# Tuning a minibinder for a bacterial HTH MerR-type domain-containing protein

Target sequence: MALIDNDKEILPLSSIAELLGTKVRTLKMYEDKGLLPEKKEVKKLYSINDTKIVSFVHYLASVKKINANGIKYITEMVENNMDEKNKALFLNIVEEKMEKLSTDDIKDIELL

Starting binder sequence: MTEEEFVKKKLKEALKIFKKEGEKYEDKSEDEIEDGIEKLLKKQLRKVRKSKKNRWLLLRILANGAYILKEILKKKKQ

The site includes the target's N-terminal loop (Met1 to Pro12), a helix bearing Ser14, Ser15, Glu18 and Leu19, and helical patches around Ile48 and Glu99. The 78-residue binder meets it with three helices. All structures and outcomes here are computed rather than measured, so real binding may differ.

Each step changes the template, meaning the best binder so far, and is compared with it.

## Step 1: Arg46 to Glu, Leu59 to Ala

What follows from reversing a charge and trimming a leucine?

Prediction: Binding is predicted to be weaker. Binder Arg46 forms a salt bridge with target Glu18, whereas glutamate puts like charges together. Ala59 keeps the leucine's contact with target Leu19 but loses Thr51. Either change could be responsible.

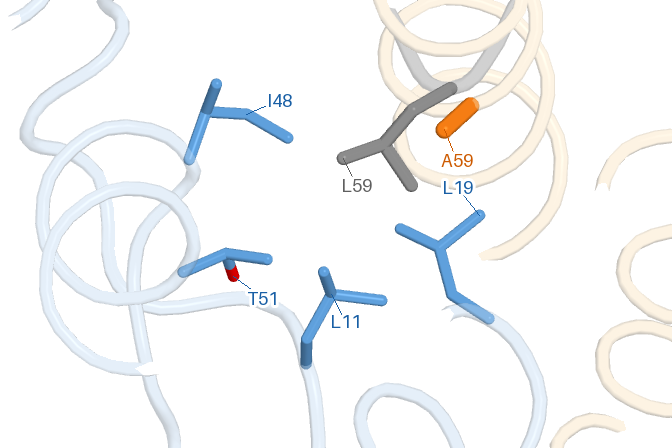
Leu59 to Ala, with the old side chain gray, the new one orange, and target Leu11, Leu19, Ile48 and Thr51 blue. Only one of the repeated predictions is pictured each time, with dashes for its possible hydrogen bonds; the text counts only contacts that most of the models share.

## Step 2: Lys8 to Phe

Does an aromatic ring suit helix 1?

Prediction: The variant underperforms in silico. Phenylalanine keeps lysine's contact with target Leu3 and adds Met1, while binder Phe18 loses target Leu112. These contacts do not clearly explain the decline.

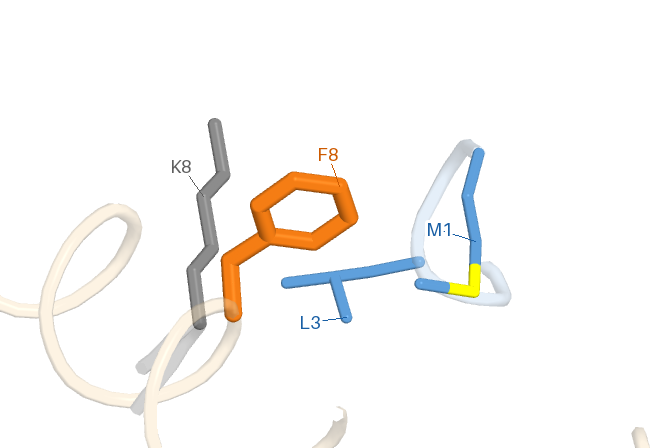
Lys8 to Phe beside target Met1 and Leu3.

## Step 3: Lys53 to Val

What does a hydrophobic residue do in this binder loop?

Prediction: Computed binding is about the same. Lysine has no steady partner, and valine reaches target Ile109 without evident benefit. The template stays.

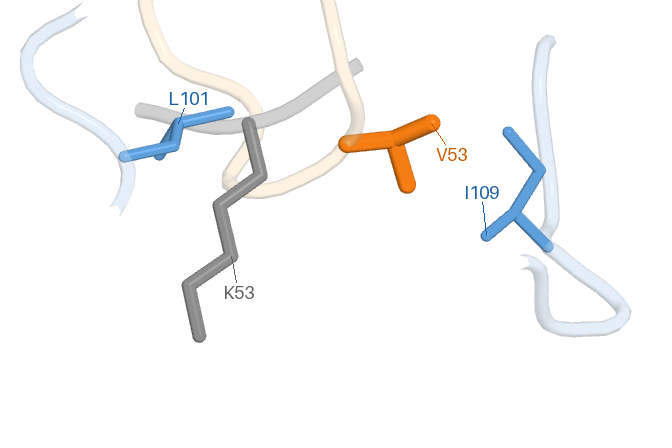
Lys53 to Val near target Leu101 and Ile109, with the old binder overlaid on the new pose.

## Step 4: Phe18 to Trp, Arg60 to Met

How does a larger ring combine with a lost charge?

Prediction: The pair is predicted to diminish binding. Either ring at binder position 18 touches target Leu112. In helix 3, Arg60 hydrogen-bonds to target Asn6 and rests against Ile48, but methionine only grazes them. That loss is a plausible cause, though not isolated here.

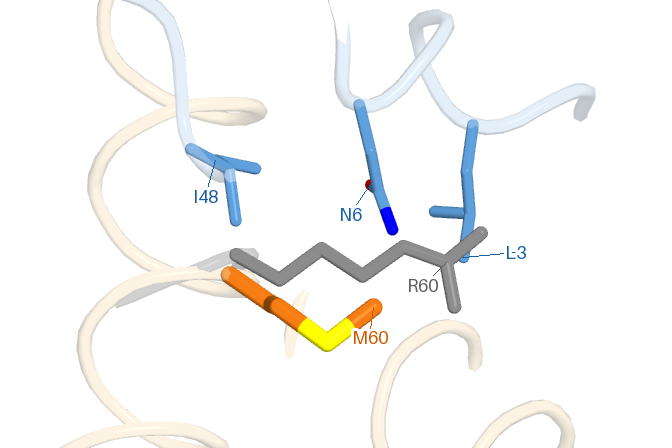
Arg60 to Met among target Leu3, Asn6 and Ile48.

## Step 5: Leu11 to Lys, Leu45 to Tyr

Can more polar residues replace these leucines?

Prediction: Predicted binding is far weaker. In the template, Leu11 meets target Met1, and binder Leu45 lies against target Ser15 and Leu19. The variant cannot be placed reliably, so its contacts are unknown. Added charge or bulk may disrupt hydrophobic packing.

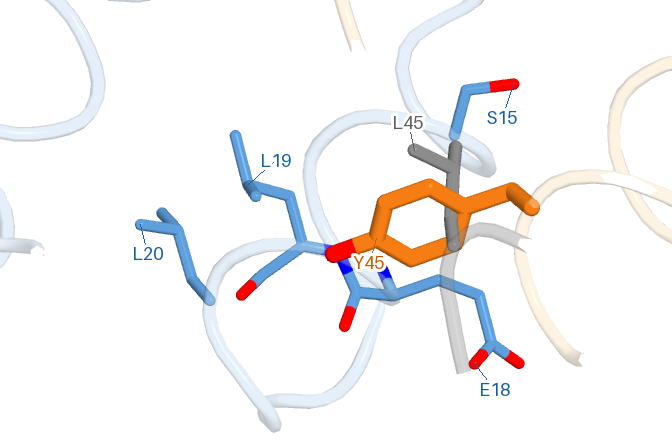
Leu45 to Tyr with target Ser15, Glu18, Leu19 and Leu20.

## Step 6: Glu34 to Leu, Ile61 to His

What if helix 2 loses a polar residue and helix 3 gains one?

Prediction: The pair underperforms badly in silico. Binder Glu34 only brushes target Lys43, as binder Ile61 does target Leu111. Such faint contacts do not explain the drop, and the variant has no dependable bound arrangement.

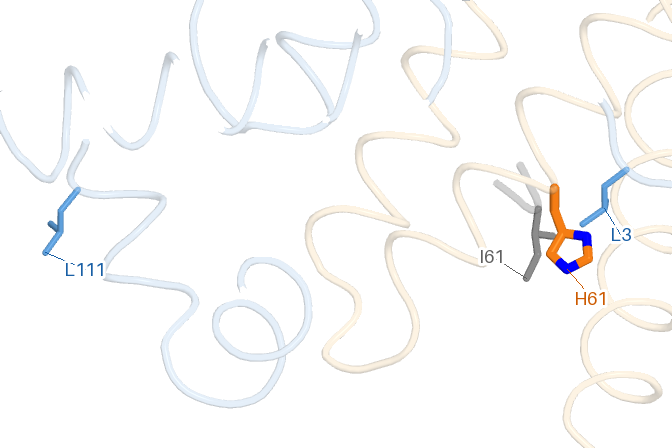
Ile61 to His with target Leu3 and Leu111.

## Step 7: Glu34 to Arg

Does the sign of this charge matter?

Prediction: Modelled binding hardly moves, and the template keeps glutamate. Arginine sits near the positive target Lys43, which glutamate only skims, suggesting a tolerant edge of the interface.

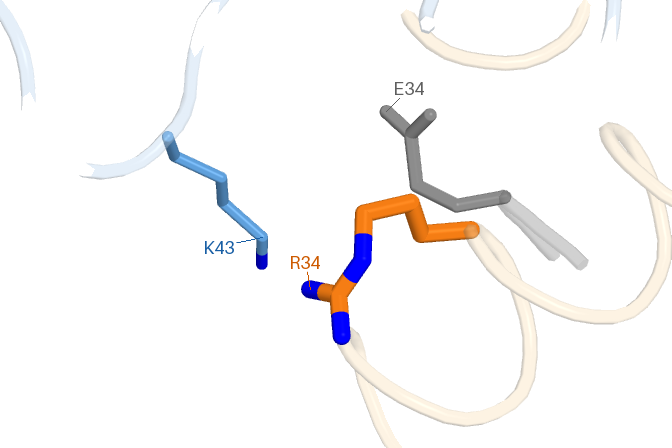
Glu34 to Arg beside target Lys43.

## Step 8: Lys42 to Tyr, Leu57 to Trp

How do aromatics fare in helices 2 and 3?

Prediction: Together they are predicted to diminish binding sharply. Binder Lys42 spans target Ser14, Ser15 and Glu18, while tyrosine hydrogen-bonds to Glu18 but leaves the serines. Tryptophan trades leucine's faint touch on target Ile106 for no steady contact. This step cannot separate their effects.

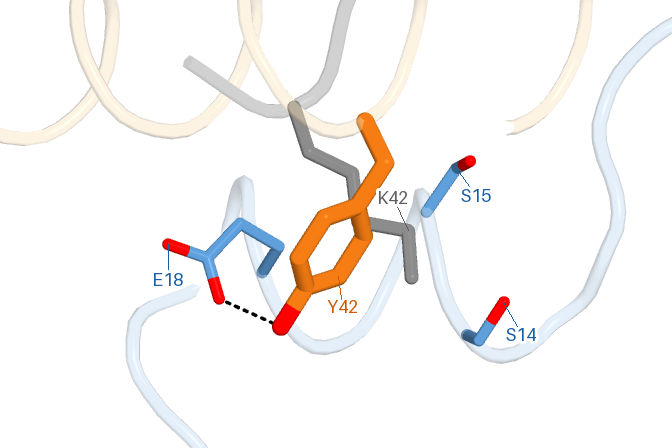
Lys42 to Tyr facing target Ser14, Ser15 and Glu18.

## Step 9: Ile17 to Lys

What does a positive charge do near the target's tail?

Prediction: The variant roughly ties in silico and is not kept. Lysine retains isoleucine's contact with target Leu112, adding a salt bridge to Glu110 and a hydrogen bond to Leu111's backbone. Contacts lost along binder helix 2 may offset these gains.

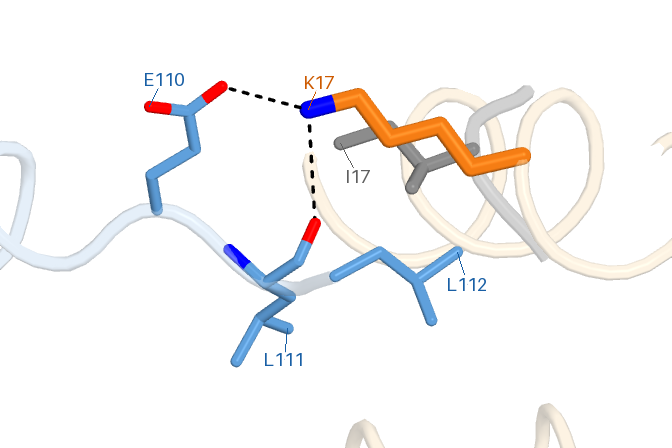
Ile17 to Lys with target Glu110, Leu111 and Leu112.

## Step 10: Lys42 to Arg

Are these basic residues interchangeable here?

Prediction: Arginine is predicted to boost binding and enters the template. It touches the same target residues, Ser14, Ser15 and Glu18, while binder Glu38 moves its hydrogen bond from target Ser14 to Ser15. Arginine's broader charged group may fit this polar, acidic patch better, though the contacts leave the cause open.

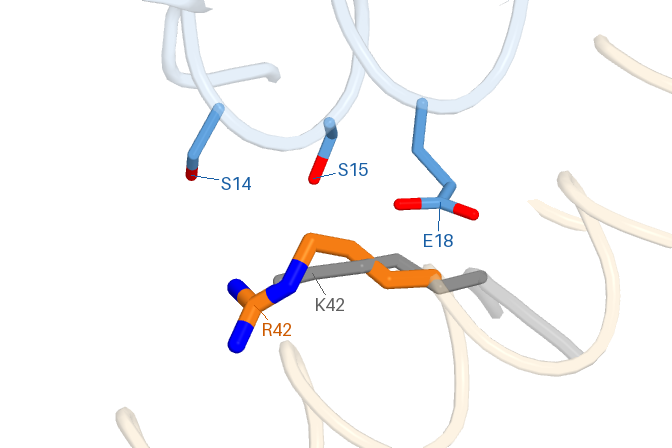
Lys42 to Arg facing target Ser14, Ser15 and Glu18.

## Step 11: Arg55 to Lys

What about the reverse swap in helix 3?

Prediction: Predicted binding holds about level, so arginine stays. Lysine keeps the contacts with target Leu19 and Glu99 but drops the salt bridge to Glu99, which appears dispensable.

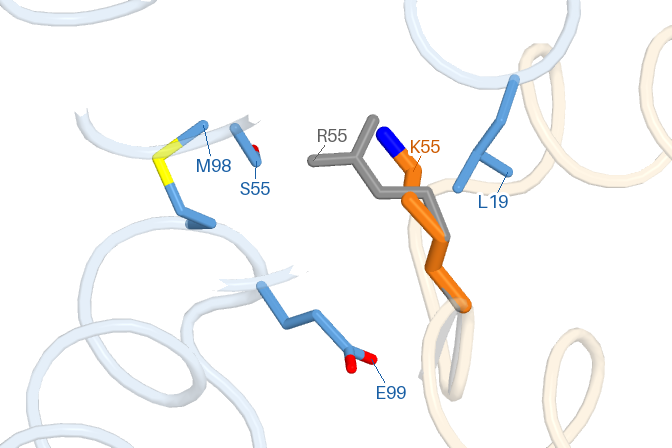
Arg55 to Lys near target Leu19, Ser55, Met98 and Glu99.

## Step 12: Arg55 to Lys, Arg60 to Tyr

What happens when tyrosine accompanies that swap?

Prediction: This combination underperforms in silico. Binder Lys55 now merely touches target Glu99. Tyrosine meets target Leu3 and Ile48 but lacks arginine's hydrogen bond to Asn6. Since Lys55 alone is neutral, Tyr60 is the likelier cause.

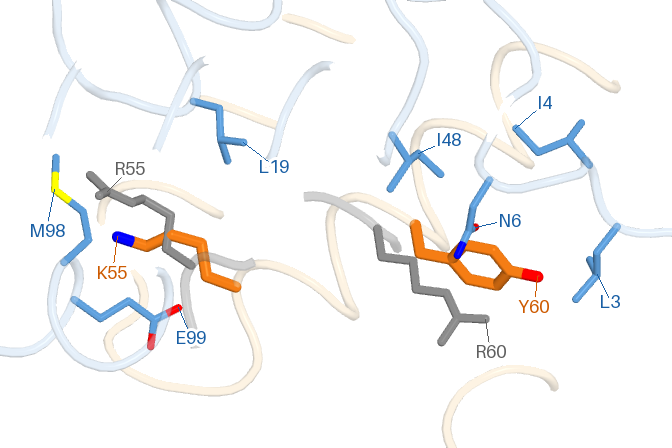
Arg60 to Tyr and Arg55 to Lys, with target residues including Leu3, Asn6, Ile48 and Glu99.

## Step 13: Arg60 to Gln

Can a neutral hydrogen-bond donor stand in for arginine?

Prediction: Predicted binding is weaker. Glutamine preserves the hydrogen bond to target Asn6 and the contact with Ile48, but lies less snugly against Asn6. Arginine's reach or charge may matter beyond the bond itself.

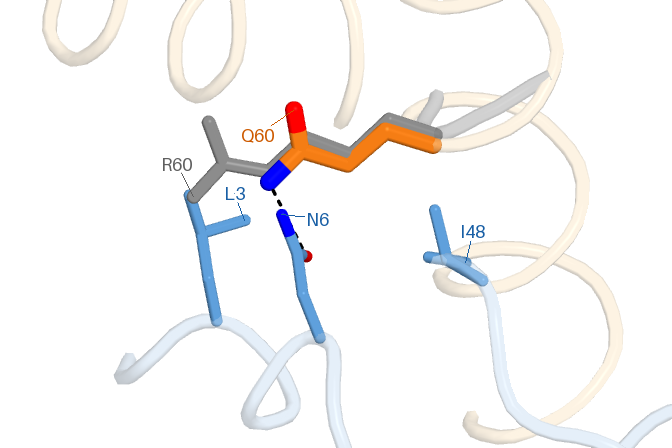
Arg60 to Gln among target Leu3, Asn6 and Ile48.

## Step 14: Ile17 to Leu

Does side-chain branching matter here in helix 1?

Prediction: Little changes in silico, and isoleucine remains. It rests on target Leu111, whereas leucine only grazes Leu112, suggesting this tail contact contributes little.

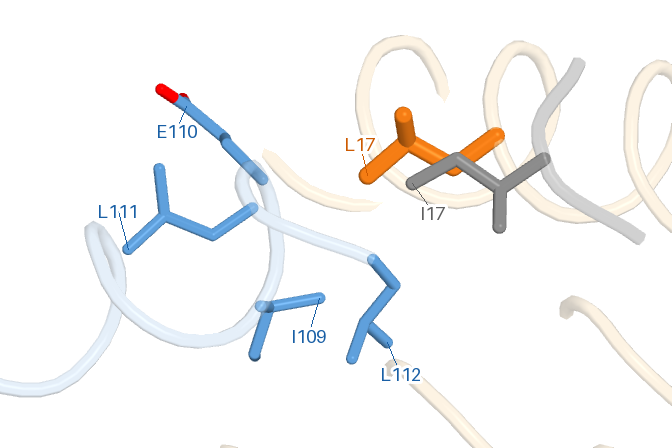
Ile17 to Leu beside target Ile109 through Leu112.

## Step 15: Ala14 to Trp

What does a much larger side chain do in helix 1?

Prediction: Tryptophan is predicted to diminish binding. Alanine lightly touches target Leu111, but tryptophan finds no steady partner. The binder shifts, perhaps to accommodate the bulk, and its first helix loses contacts with target Met1, Leu3 and Ile109.

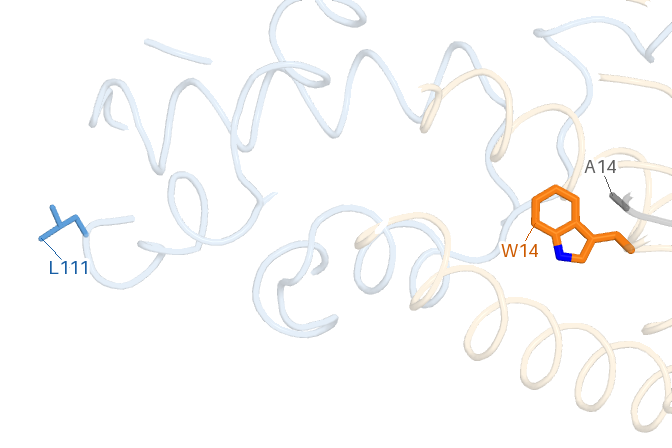
Ala14 to Trp with target Leu111.

## Step 16: Arg42 to Tyr

How does this tyrosine behave on its own?

Prediction: Modelled binding is far weaker. Tyrosine hydrogen-bonds to target Glu18 and keeps Ser14, but loses arginine's contact with Ser15. Binder Glu38 also loses its bond to that serine. Consistent with step 8, the patch seems to prefer a flexible, positive side chain.

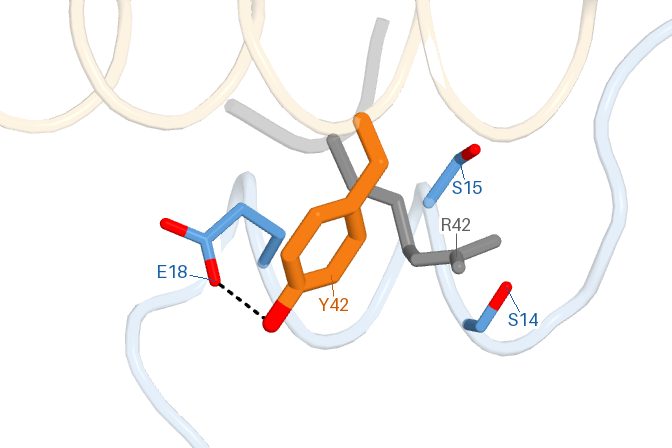
Arg42 to Tyr facing target Ser14, Ser15 and Glu18.

## Step 17: Arg60 to His

Does a compact polar ring suit this position?

Prediction: Histidine underperforms by a wide margin in silico. It keeps arginine's hydrogen bond to target Asn6 and adds one to Ile4's backbone, so its own bonds do not explain the result. Losing arginine's length and charge may matter, as may lost binder contacts with target Leu3, Ser15 and Ile109 elsewhere.

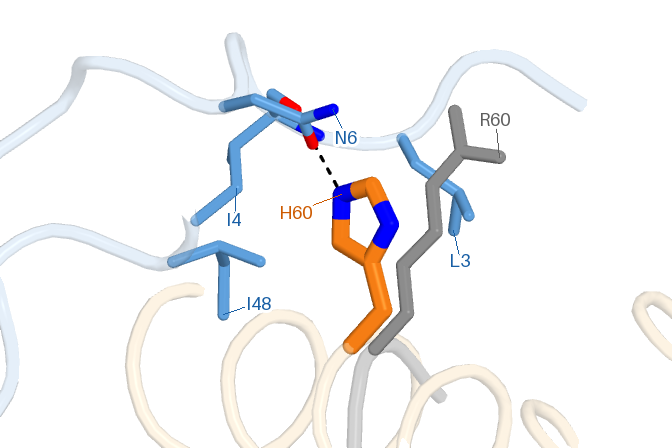
Arg60 to His among target Leu3, Ile4, Asn6 and Ile48.

## Step 18: Trp56 to Phe, Asn64 to Thr

What do a smaller ring and a branched polar residue bring to helix 3?

Prediction: The pair outperforms the template in silico, and both are kept. Phenylalanine retains target Thr51, Lys52 and Glu95, gains Met98, and releases Leu19, Ser55 and Glu99. Threonine preserves asparagine's contacts with target Leu3 and Ile4, including the hydrogen bond to Ile4's backbone. Binder Arg60 now also bonds to that backbone, and binder Leu59 reaches target Ile48. The helix may sit better, but neither change can be credited alone.

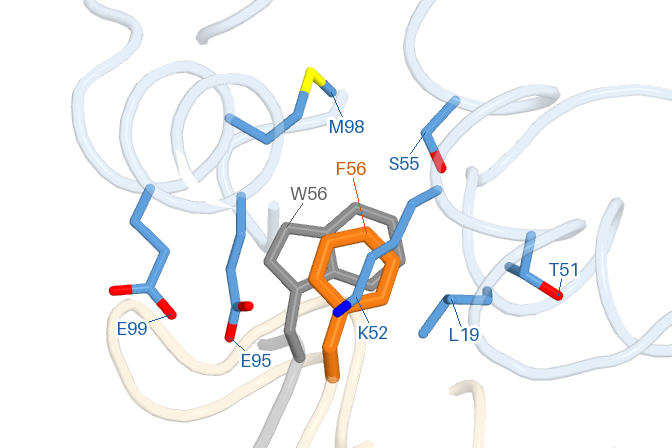
Trp56 to Phe, with target residues including Thr51, Lys52, Glu95 and Met98.

## The final design and what the target wants

The best design carries Lys42 to Arg, Trp56 to Phe and Asn64 to Thr. It far outperforms the start in silico, with a confidently predicted interface.

Final sequence: MTEEEFVKKKLKEALKIFKKEGEKYEDKSEDEIEDGIEKLLRKQLRKVRKSKKNRFLLLRILATGAYILKEILKKKKQ

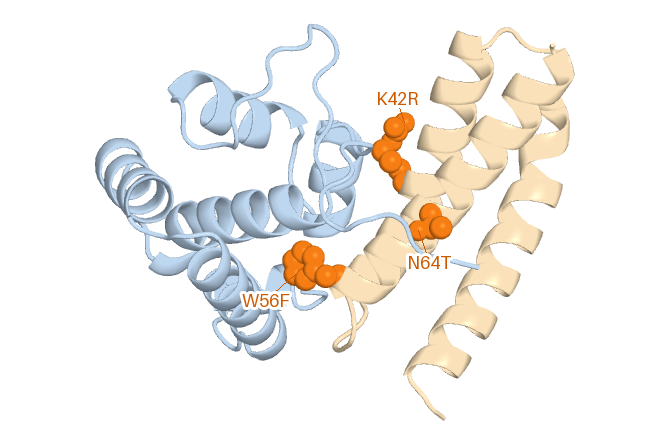
The final complex, with the target pale blue, the binder pale orange and the changed side chains as orange spheres.

On binder helix 2, the predictions favor positive side chains around target Glu18: arginine at 42, alongside those at 46 and 49. On helix 3, they favor arginine at 60, against target Asn6 and Ile48, over every replacement tried. They also favor binder Phe56 and Thr64 together, the ring near target Thr51 and Met98 and the threonine bonding to target Ile4's backbone. Binder leucines 11, 45 and 59 supply nonpolar contact and seem worth keeping, though each is tested only in a pair. Binder positions 17, 34, 53 and 55 tolerate the single changes tried.

The predictions disfavor the aromatics tried at binder positions 8, 14 and 42, and possibly an acidic residue facing target Glu18. An added contact or hydrogen bond does not by itself mean stronger predicted binding.